The starting design was a 78-residue minibinder of three helices, modelled against an ArnR1-like winged helix-turn-helix domain-containing protein from Sulfolobaceae.

Starting design: SPEEELRFMFPPEDAEETLEFLRRRYEALKDRMTPEEREEALSLLEQLRRQYEEWWEEVMRELRRMRRERRRRRRRRQ

Target: MRVKRSNAEIVGDILEVIDKGYNKTSSLMKNANLSFTLTKKYVNMMISNGLVEEKDGEYRITSKGKRLLENLRKIRSLETELVTLLNSINEDLVNE

Structure prediction before any mutation:
Amino acid sequence: MRVKRSNAEIVGDILEVIDKGYNKTSSLMKNANLSFTLTKKYVNMMISNGLVEEKDGEYRITSKGKRLLENLRKIRSLETELVTLLNSINEDLVNE
Amino acid sequence: SPEEELRFMFPPEDAEETLEFLRRRYEALKDRMTPEEREEALSLLEQLRRQYEEWWEEVMRELRRMRRERRRRRRRRQ
């Protein structure tokens, strides 16, 4: 059971959700599974760091934010591939 | 500050903990693996480590660039 997302997972989830078109605060918070307060906290930090920009009440991912999202996707893919391999070996060990 | 915010969002300690956890799992299981499986796991571990390092180096490079730009702007005002 996953108890709590890491901060980086939350940032990545926000970027993914905006990339899917959920780019206003109400839809973003619902789809990223965050409270209003936490949504504003993370988005404001992300704007301050040039990952996201806001215009007319809509968020967009900047070029810097897209590079970050690509890096996070690669990390997640590598983690998944490695965990899958390790789990397959561990399952064989348990069955013995 | 921007550096503090980035460290909050992306603590380097989280990446180090993940890498160490996965490395320890590999060490615990490697004697049950074929040579091909060991090579694949070690390659993925190294790729993951490099991806985290490349990302963090890019972040630090950007912070240094912003610091240089702020210093140049202050000198022009003098």
């Amino acid at each position: 059971m996953r108890v709590k997302r890491s901060n980086a997972e939350i940032v990545g989830d926000i970027l993914e959700v905006i990339d899917k078109g959920y780019n206003k605060t109400s839809s973003l918070m619902k789809n990223a599974n965050l409270s209003f307060t936490l949504t504003k906290k993370y988005v404001n930090m992300m704007i301050s760091n040039g990952l996201v920009e806001e215009k007319d009440g809509e968020y967009r991912i900047t070029s810097k934010g897209k590079r970050l999202l690509e890096n996070l996707r690669k990390i997640r893919s590598l983690e998944t591939e490695l965990v899958t391999l390790l789990n397959s070996i561990n399952e064989d060990l348990v069955n013995e | 500050s921007p550096e503090e915010e980035l460290r909050f969002m992306f603590p380097p300690e989280d990446a180090e903990e993940t890498l160490e956890f996965l490395r320890r799992r590999y060490e615990a299981l490697k004697d049950r693996m074929t040579p091909e499986e060991r090579e694949e796991a070690l390659s993925l571990l190294e790729q993951l480590r490099r991806q985290y390092e490349e990302w963090w180096e890019e972040v630090m490079r950007e912070l240094r660039r912003m610091r240089r730009e702020r210093r140049r702007r202050r000198r022009r005002r003098q």

Binder helix 1 and the following loop lay against the target's N-terminal region. Binder F8 touched target N7, K41, Y42 and M45, binder M9 met target V11, M45 and N49, and binder F10 rested on target A8, V11 and L68. Binder helices 2 and 3 followed a long helical stretch of the target from K64 to L93, covering a row of leucines and isoleucines flanked by charged and polar residues.

Nothing was measured in a laboratory, and every structure and outcome here was a computed prediction. Each round mutated the current lead, the best design up to that point.

## Round 1: E5L/L44F

The E5L/L44F variant's predicted affinity was far lower than that of the starting design. In helix 1, binder E5 had hydrogen-bonded to target S48 and N49. Leucine touched target M45 and N49 but could form neither bond. In helix 3, binder F44 met target E81 and L82, as leucine had. Elsewhere, binder F8 lost target K41, and binder F10 lost target L68. The missing hydrogen bonds, the added bulk or both may have been responsible.

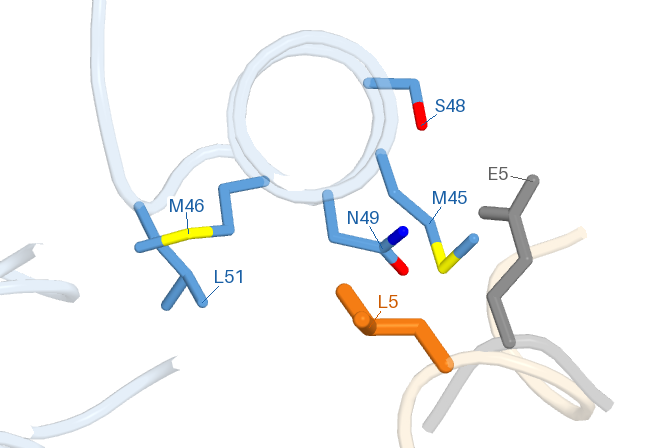
E5L beside target M45, S48 and N49, with the old side chain in gray, the new one in orange and target residues in blue. Here and below, any dashes link polar atoms that lie close in one sampled model; the discussion ignores those that don't recur across predictions.

## Round 2: E40R

Carrying E40R, the modelled complex appeared about as stable as that of the current lead. Binder E40, in helix 3, had rested on target L85, close to the like charge of target E81. Arginine kept the packing and formed a salt bridge with that glutamate. Water competes strongly for exposed charges, which may be why the pairing brought no clear gain.

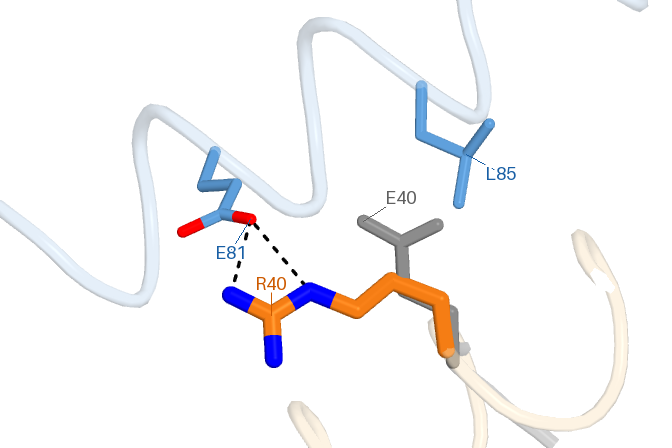
E40R with target E81 and L85.

## Round 3: E37R

For E37R, predicted binding stayed roughly level. Binder E37, in helix 3, had only grazed target L85 and I89, whereas the longer arginine settled against L85. This small addition apparently counted for little.

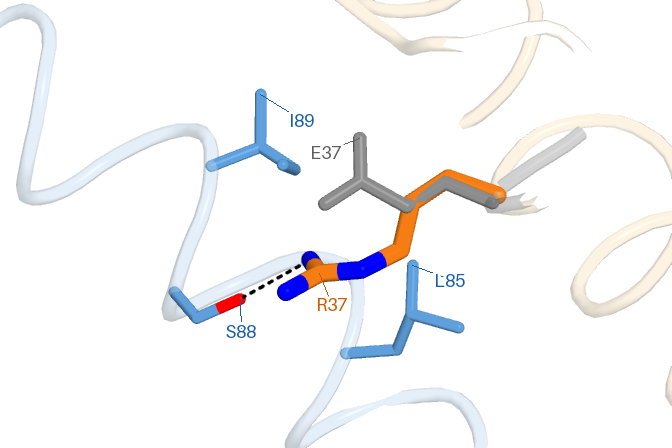
E37R near target L85, S88 and I89.

## Round 4: L22M

With L22M, the binder was expected to bind about as tightly as before. Binder L22, in helix 2, had leaned on target L82. Methionine preserved that contact and also reached target V83, suggesting that either hydrophobic side chain covered this patch adequately.

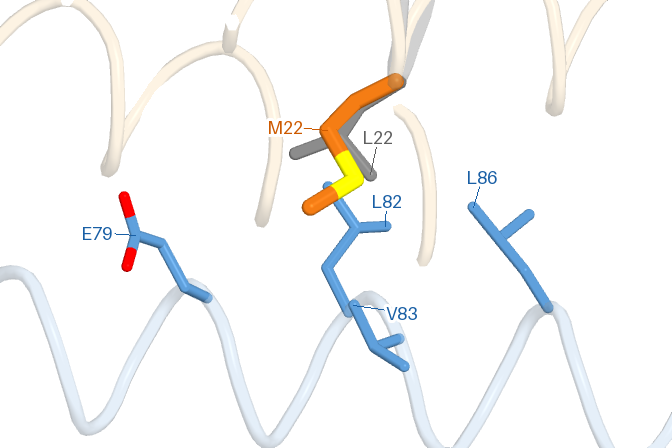
L22M with target E79, L82, V83 and L86.

## Round 5: E37K/E62D

The computed affinity of E37K/E62D seemed much the same as the current lead's. Binder K37 only brushed target L85. Farther along helix 3, shortening binder E62 to aspartate exchanged packing against target K64 for a salt bridge with target R67. An acidic side chain thus remained beside a basic patch, plausibly an even trade.

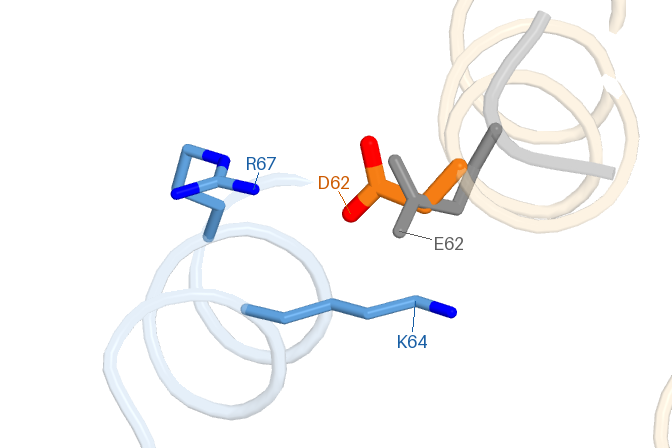
E62D with target K64 and R67.

## Round 6: L6Y/E62R

The complex carrying L6Y/E62R showed about the same predicted stability as the current lead's. In helix 1, binder L6 had lain against target N49, which tyrosine hardly reached. Binder R62 still touched target K64 but brought a positive charge near both that lysine and target R67. Binder Q51 also lost target I75, and binder E58 lost its salt bridge to target R67. These changes looked unfavorable, so the contacts did not explain the tolerance.

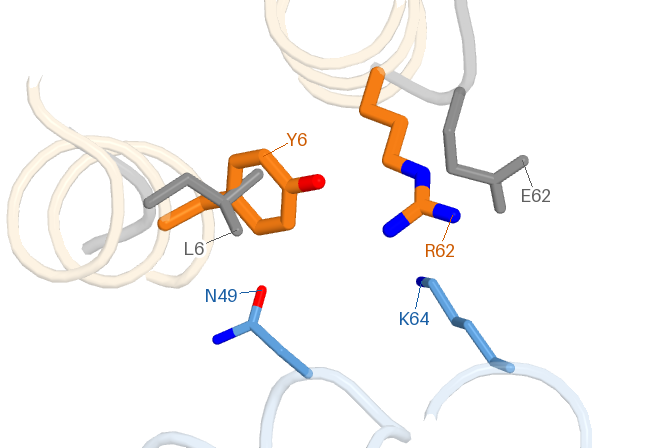
E62R and L6Y with target N49 and K64.

## Round 7: F10Y/L45V

For F10Y/L45V, predicted binding moved downward. Tyrosine at binder loop position 10 kept target A8 but left V11 and L68 for L72 and I75, while neighboring binder M9 gained target L51. In helix 3, binder L45 had packed against target L82, which the shorter valine scarcely met. A hydroxyl may have suited the nonpolar site poorly, or the thinner packing may have been costly. Neither mutation was tested alone.

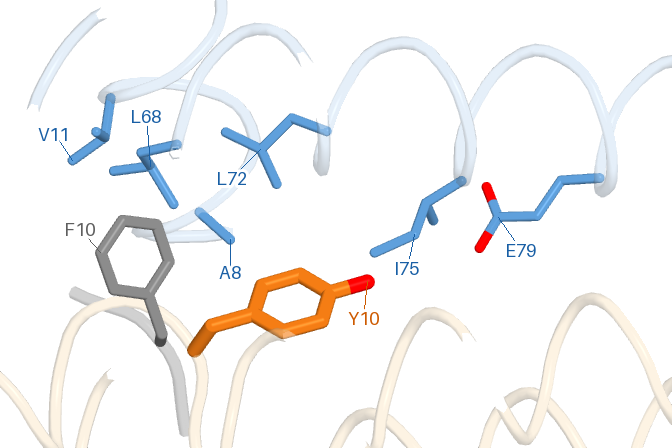
F10Y among target A8, V11, L68, L72 and I75.

## Round 8: E40N

With E40N, binding was expected to be about as tight as in the current lead. Asparagine removed the binder's negative charge near target E81 but gave up most of the contact with target L85. Acidic, basic and neutral side chains had now fared alike here, implying that charge at this position mattered little.

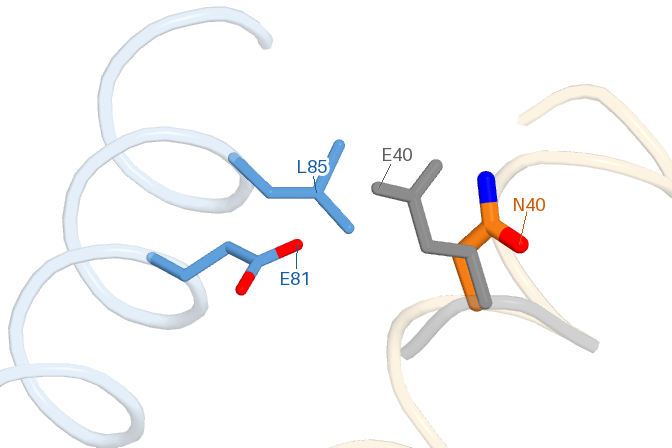
E40N with target E81 and L85.

## Round 9: Y26F

The Y26F variant's predicted affinity was essentially unchanged. With or without its hydroxyl, this ring in binder helix 2 only skimmed target L86. A salt bridge appeared far away, between binder E62 and target R67, with no evident benefit. The starting design remained the current lead.

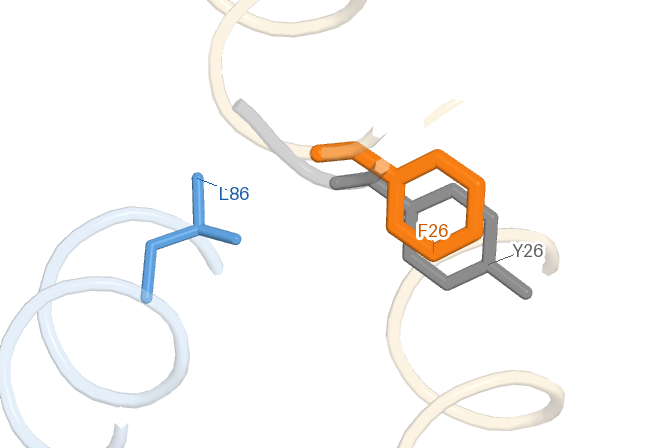
Y26F beside target L86.

## Round 10: W55F

Carrying W55F, the modelled complex appeared more stable than that of the current lead. Binder W55, in helix 3, had packed only against target L68. Phenylalanine retained that contact and added target N71, L72 and I75. The smaller ring probably fitted between successive turns of the target helix better than the broad indole, showing how a smaller side chain can reach more of a surface. The W55F variant became the current lead.

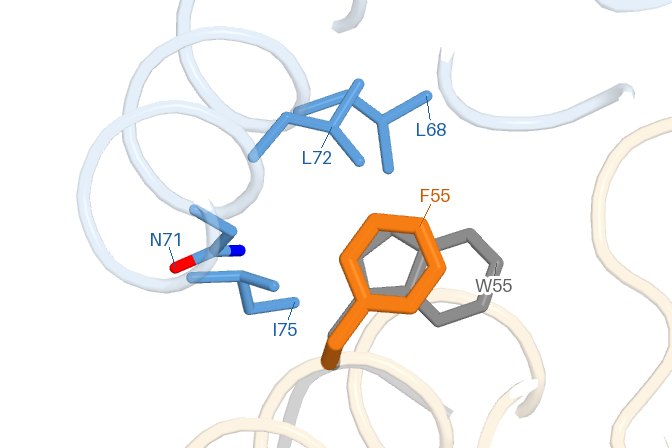
W55F with target L68, N71, L72 and I75.

## Round 11: E40R/Y52M

Adding E40R/Y52M left predicted binding about level with the new lead. Binder R40 again paired with target E81 while resting on target L85. Also in helix 3, binder Y52 had touched target I75 and hydrogen-bonded to target E79, and methionine kept only the packing. From this pair alone, two neutral mutations could not be told apart from two that cancelled.

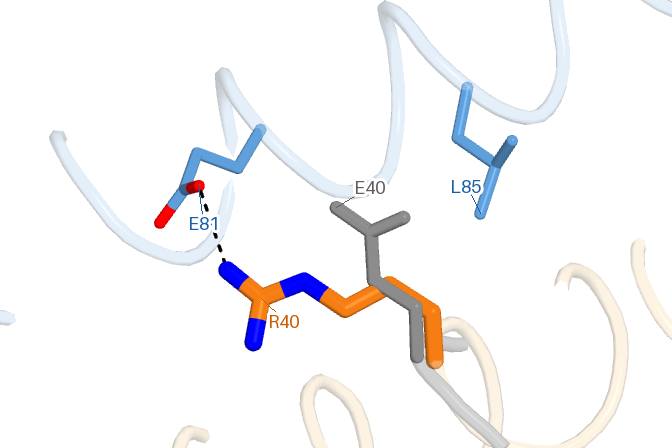
E40R beside target E81 and L85.

## Round 12: Y52M

With Y52M alone added to the current lead, the binder was expected to bind about as tightly. Binder M52 stayed on target I75 without the hydrogen bond to target E79, and binder Q51 slipped off target I75. With no E40R to compensate, the result suggested that the tyrosine's hydrogen bond was dispensable.

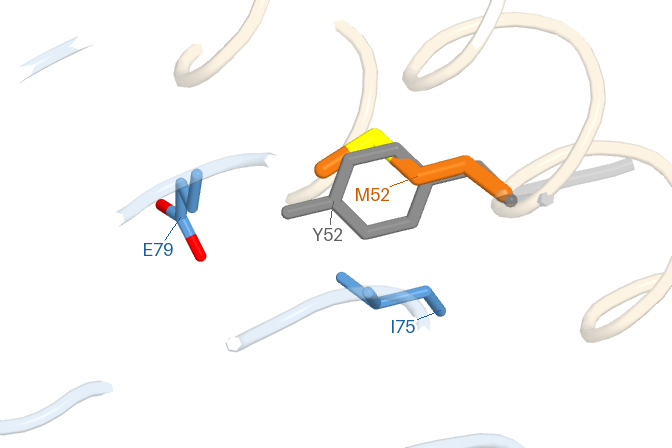
Y52M with target I75 and E79.

## Round 13: E40R

The computed affinity of E40R, now on the W55F background, roughly matched the current lead's. Binder R40 bridged to target E81 and touched target L85, and another salt bridge formed between binder R32 and target E96. Each half of round 11 had therefore made little difference on its own.

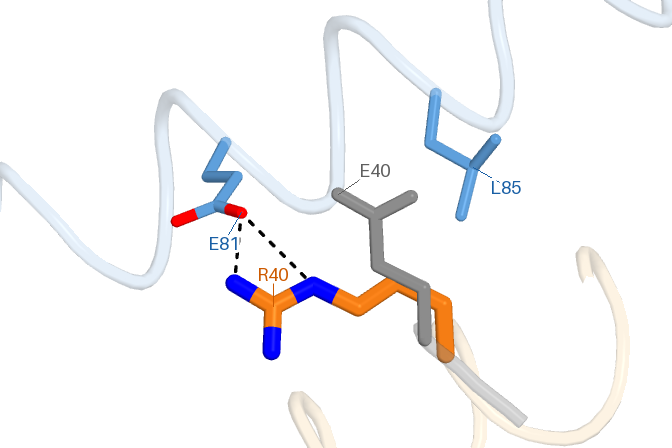
E40R next to target E81 and L85.

## Round 14: E40R/Q47M

Carrying E40R/Q47M, the complex was predicted to be about as stable as before. Binder R40 made its familiar contacts with target E81 and L85. In helix 3, binder M47 lay against target L78 just as glutamine had. The methylene groups of glutamine may already have supplied enough nonpolar surface.

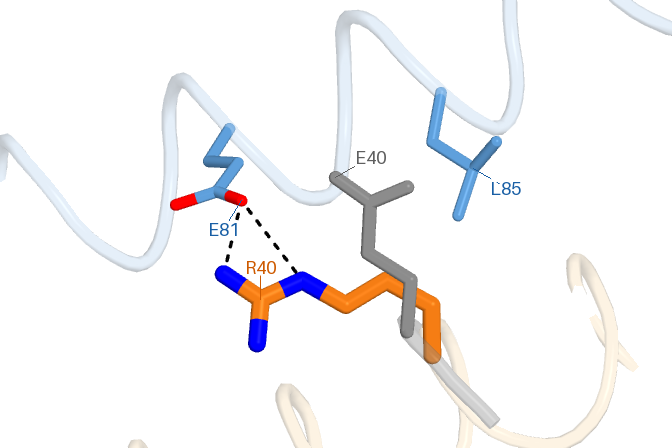
E40R alongside target E81 and L85.

## Round 15: Q51R

Q51R moved predicted binding in neither direction appreciably. In the current lead, binder Q51 in helix 3 touched target K74, I75 and L78. Arginine lost the isoleucine contact and placed a like charge near the lysine. Flexible, solvated charges can tolerate such proximity, which perhaps limited the cost.

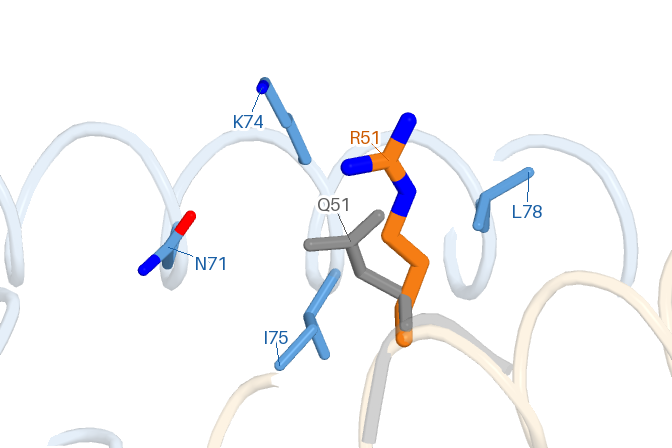
Q51R with target N71, K74, I75 and L78.

## Round 16: R25M/Q51M

With R25M/Q51M, the binder was expected to hold the target about as tightly as the current lead did. In helix 2, binder M25 kept arginine's contact with target L86 but not its hydrogen bond to target N87. Binder M51 retained target K74, I75 and L78. Elsewhere, binder L48 lost target I75, and the bridge from binder E58 to target R67 disappeared. Preserving the packing at both mutated positions may have sufficed.

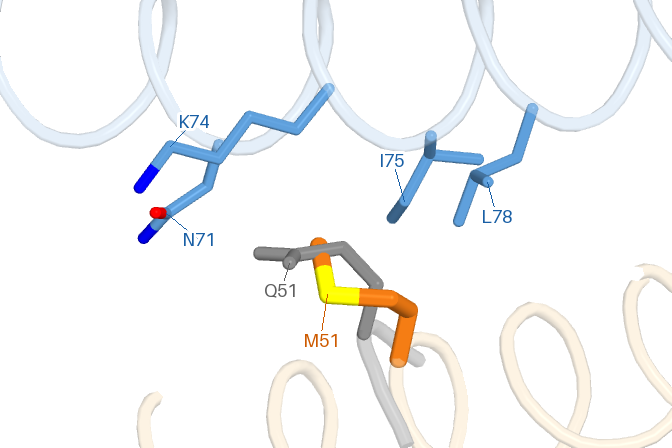
Q51M with target N71, K74, I75 and L78.

## Round 17: R50E

The R50E variant's predicted affinity was close to the current lead's. Neither arginine nor glutamate at this helix 3 position made a lasting contact with the target, consistent with the charge reversal having little effect. The current lead still carried only W55F.

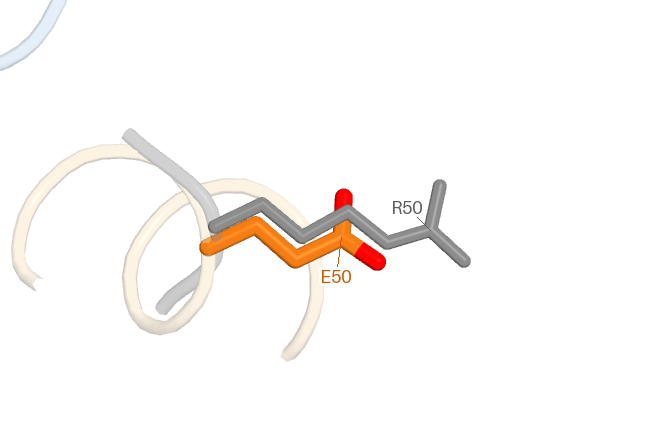
R50E, with no target residue near enough to be drawn.

## Round 18: Y52M/M60E

Carrying Y52M/M60E, the modelled complex appeared more stable than that of the current lead. Binder M52 again kept target I75 and gave up the hydrogen bond to target E79. Binder position 60, in helix 3, had no persistent target contact as either methionine or glutamate. Meanwhile, binder L6 lost target N49, binder Q51 lost target I75, and binder E58 lost its bridge to target R67.

These contacts did not explain the gain. Since Y52M alone had been neutral on the same lead, the result pointed to M60E or to the combination, perhaps acting through the binder's own helix. Both mutations were kept.

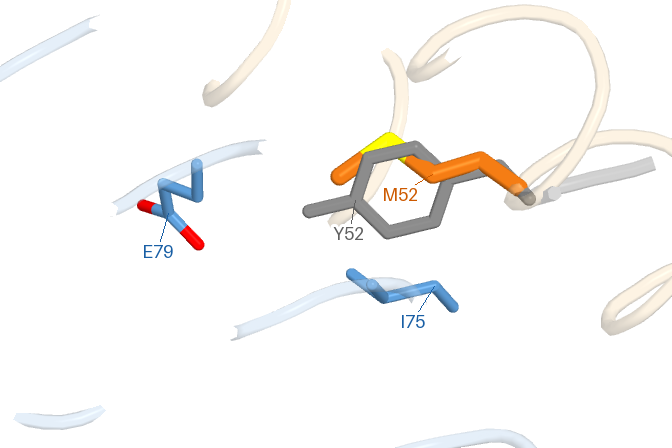
Y52M beside target I75 and E79.

## The resulting design and its interface

The best design overall was Y52M/W55F/M60E, which was predicted to bind better than the starting design and had a confidently modelled interface.

Final design: SPEEELRFMFPPEDAEETLEFLRRRYEALKDRMTPEEREEALSLLEQLRRQMEEFWEEVERELRRMRRERRRRRRRRQ

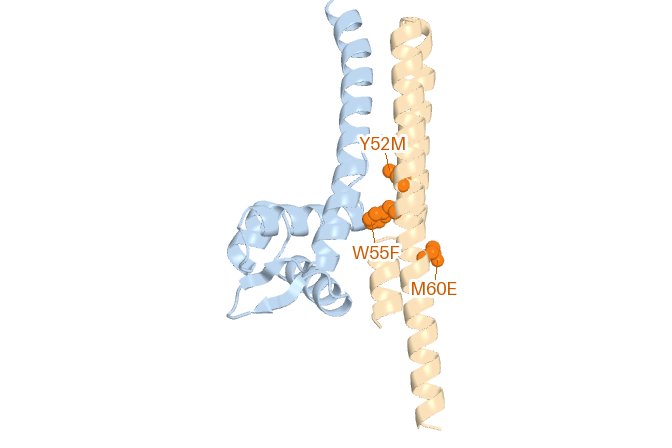
The whole final complex, with the target in pale blue, the binder in pale orange and side chains that differ from the start as orange spheres.

The predictions favored a binder that covered two largely nonpolar surfaces. At the first, binder F8, M9 and F10 supplied hydrophobic side chains around target A8, V11, Y42 and M45, with backbone hydrogen bonds to target N7 and A8. Binder E5 added hydrogen bonds to target S48 and N49. At the second, aliphatic binder residues L22, L29, M33, L44, L45, L48 and M52 lined the target from I75 to I89, although several were never varied. The clearest single preference was for phenylalanine over tryptophan at binder position 55, against target L68, N71, L72 and I75.

The predictions also favored glutamate at binder position 60 when paired with methionine at 52. They were largely indifferent to the charges tried at binder positions 37, 40, 50, 51 and 62, and new salt bridges alone earned nothing clear. The combinations to avoid were a nonpolar leucine at binder position 5 with a bulky ring at 44, and a hydroxyl-bearing ring at 10 with a shortened side chain at 45. Both separated the binder's ring at position 10 from target L68, which suggested that this packing was worth preserving.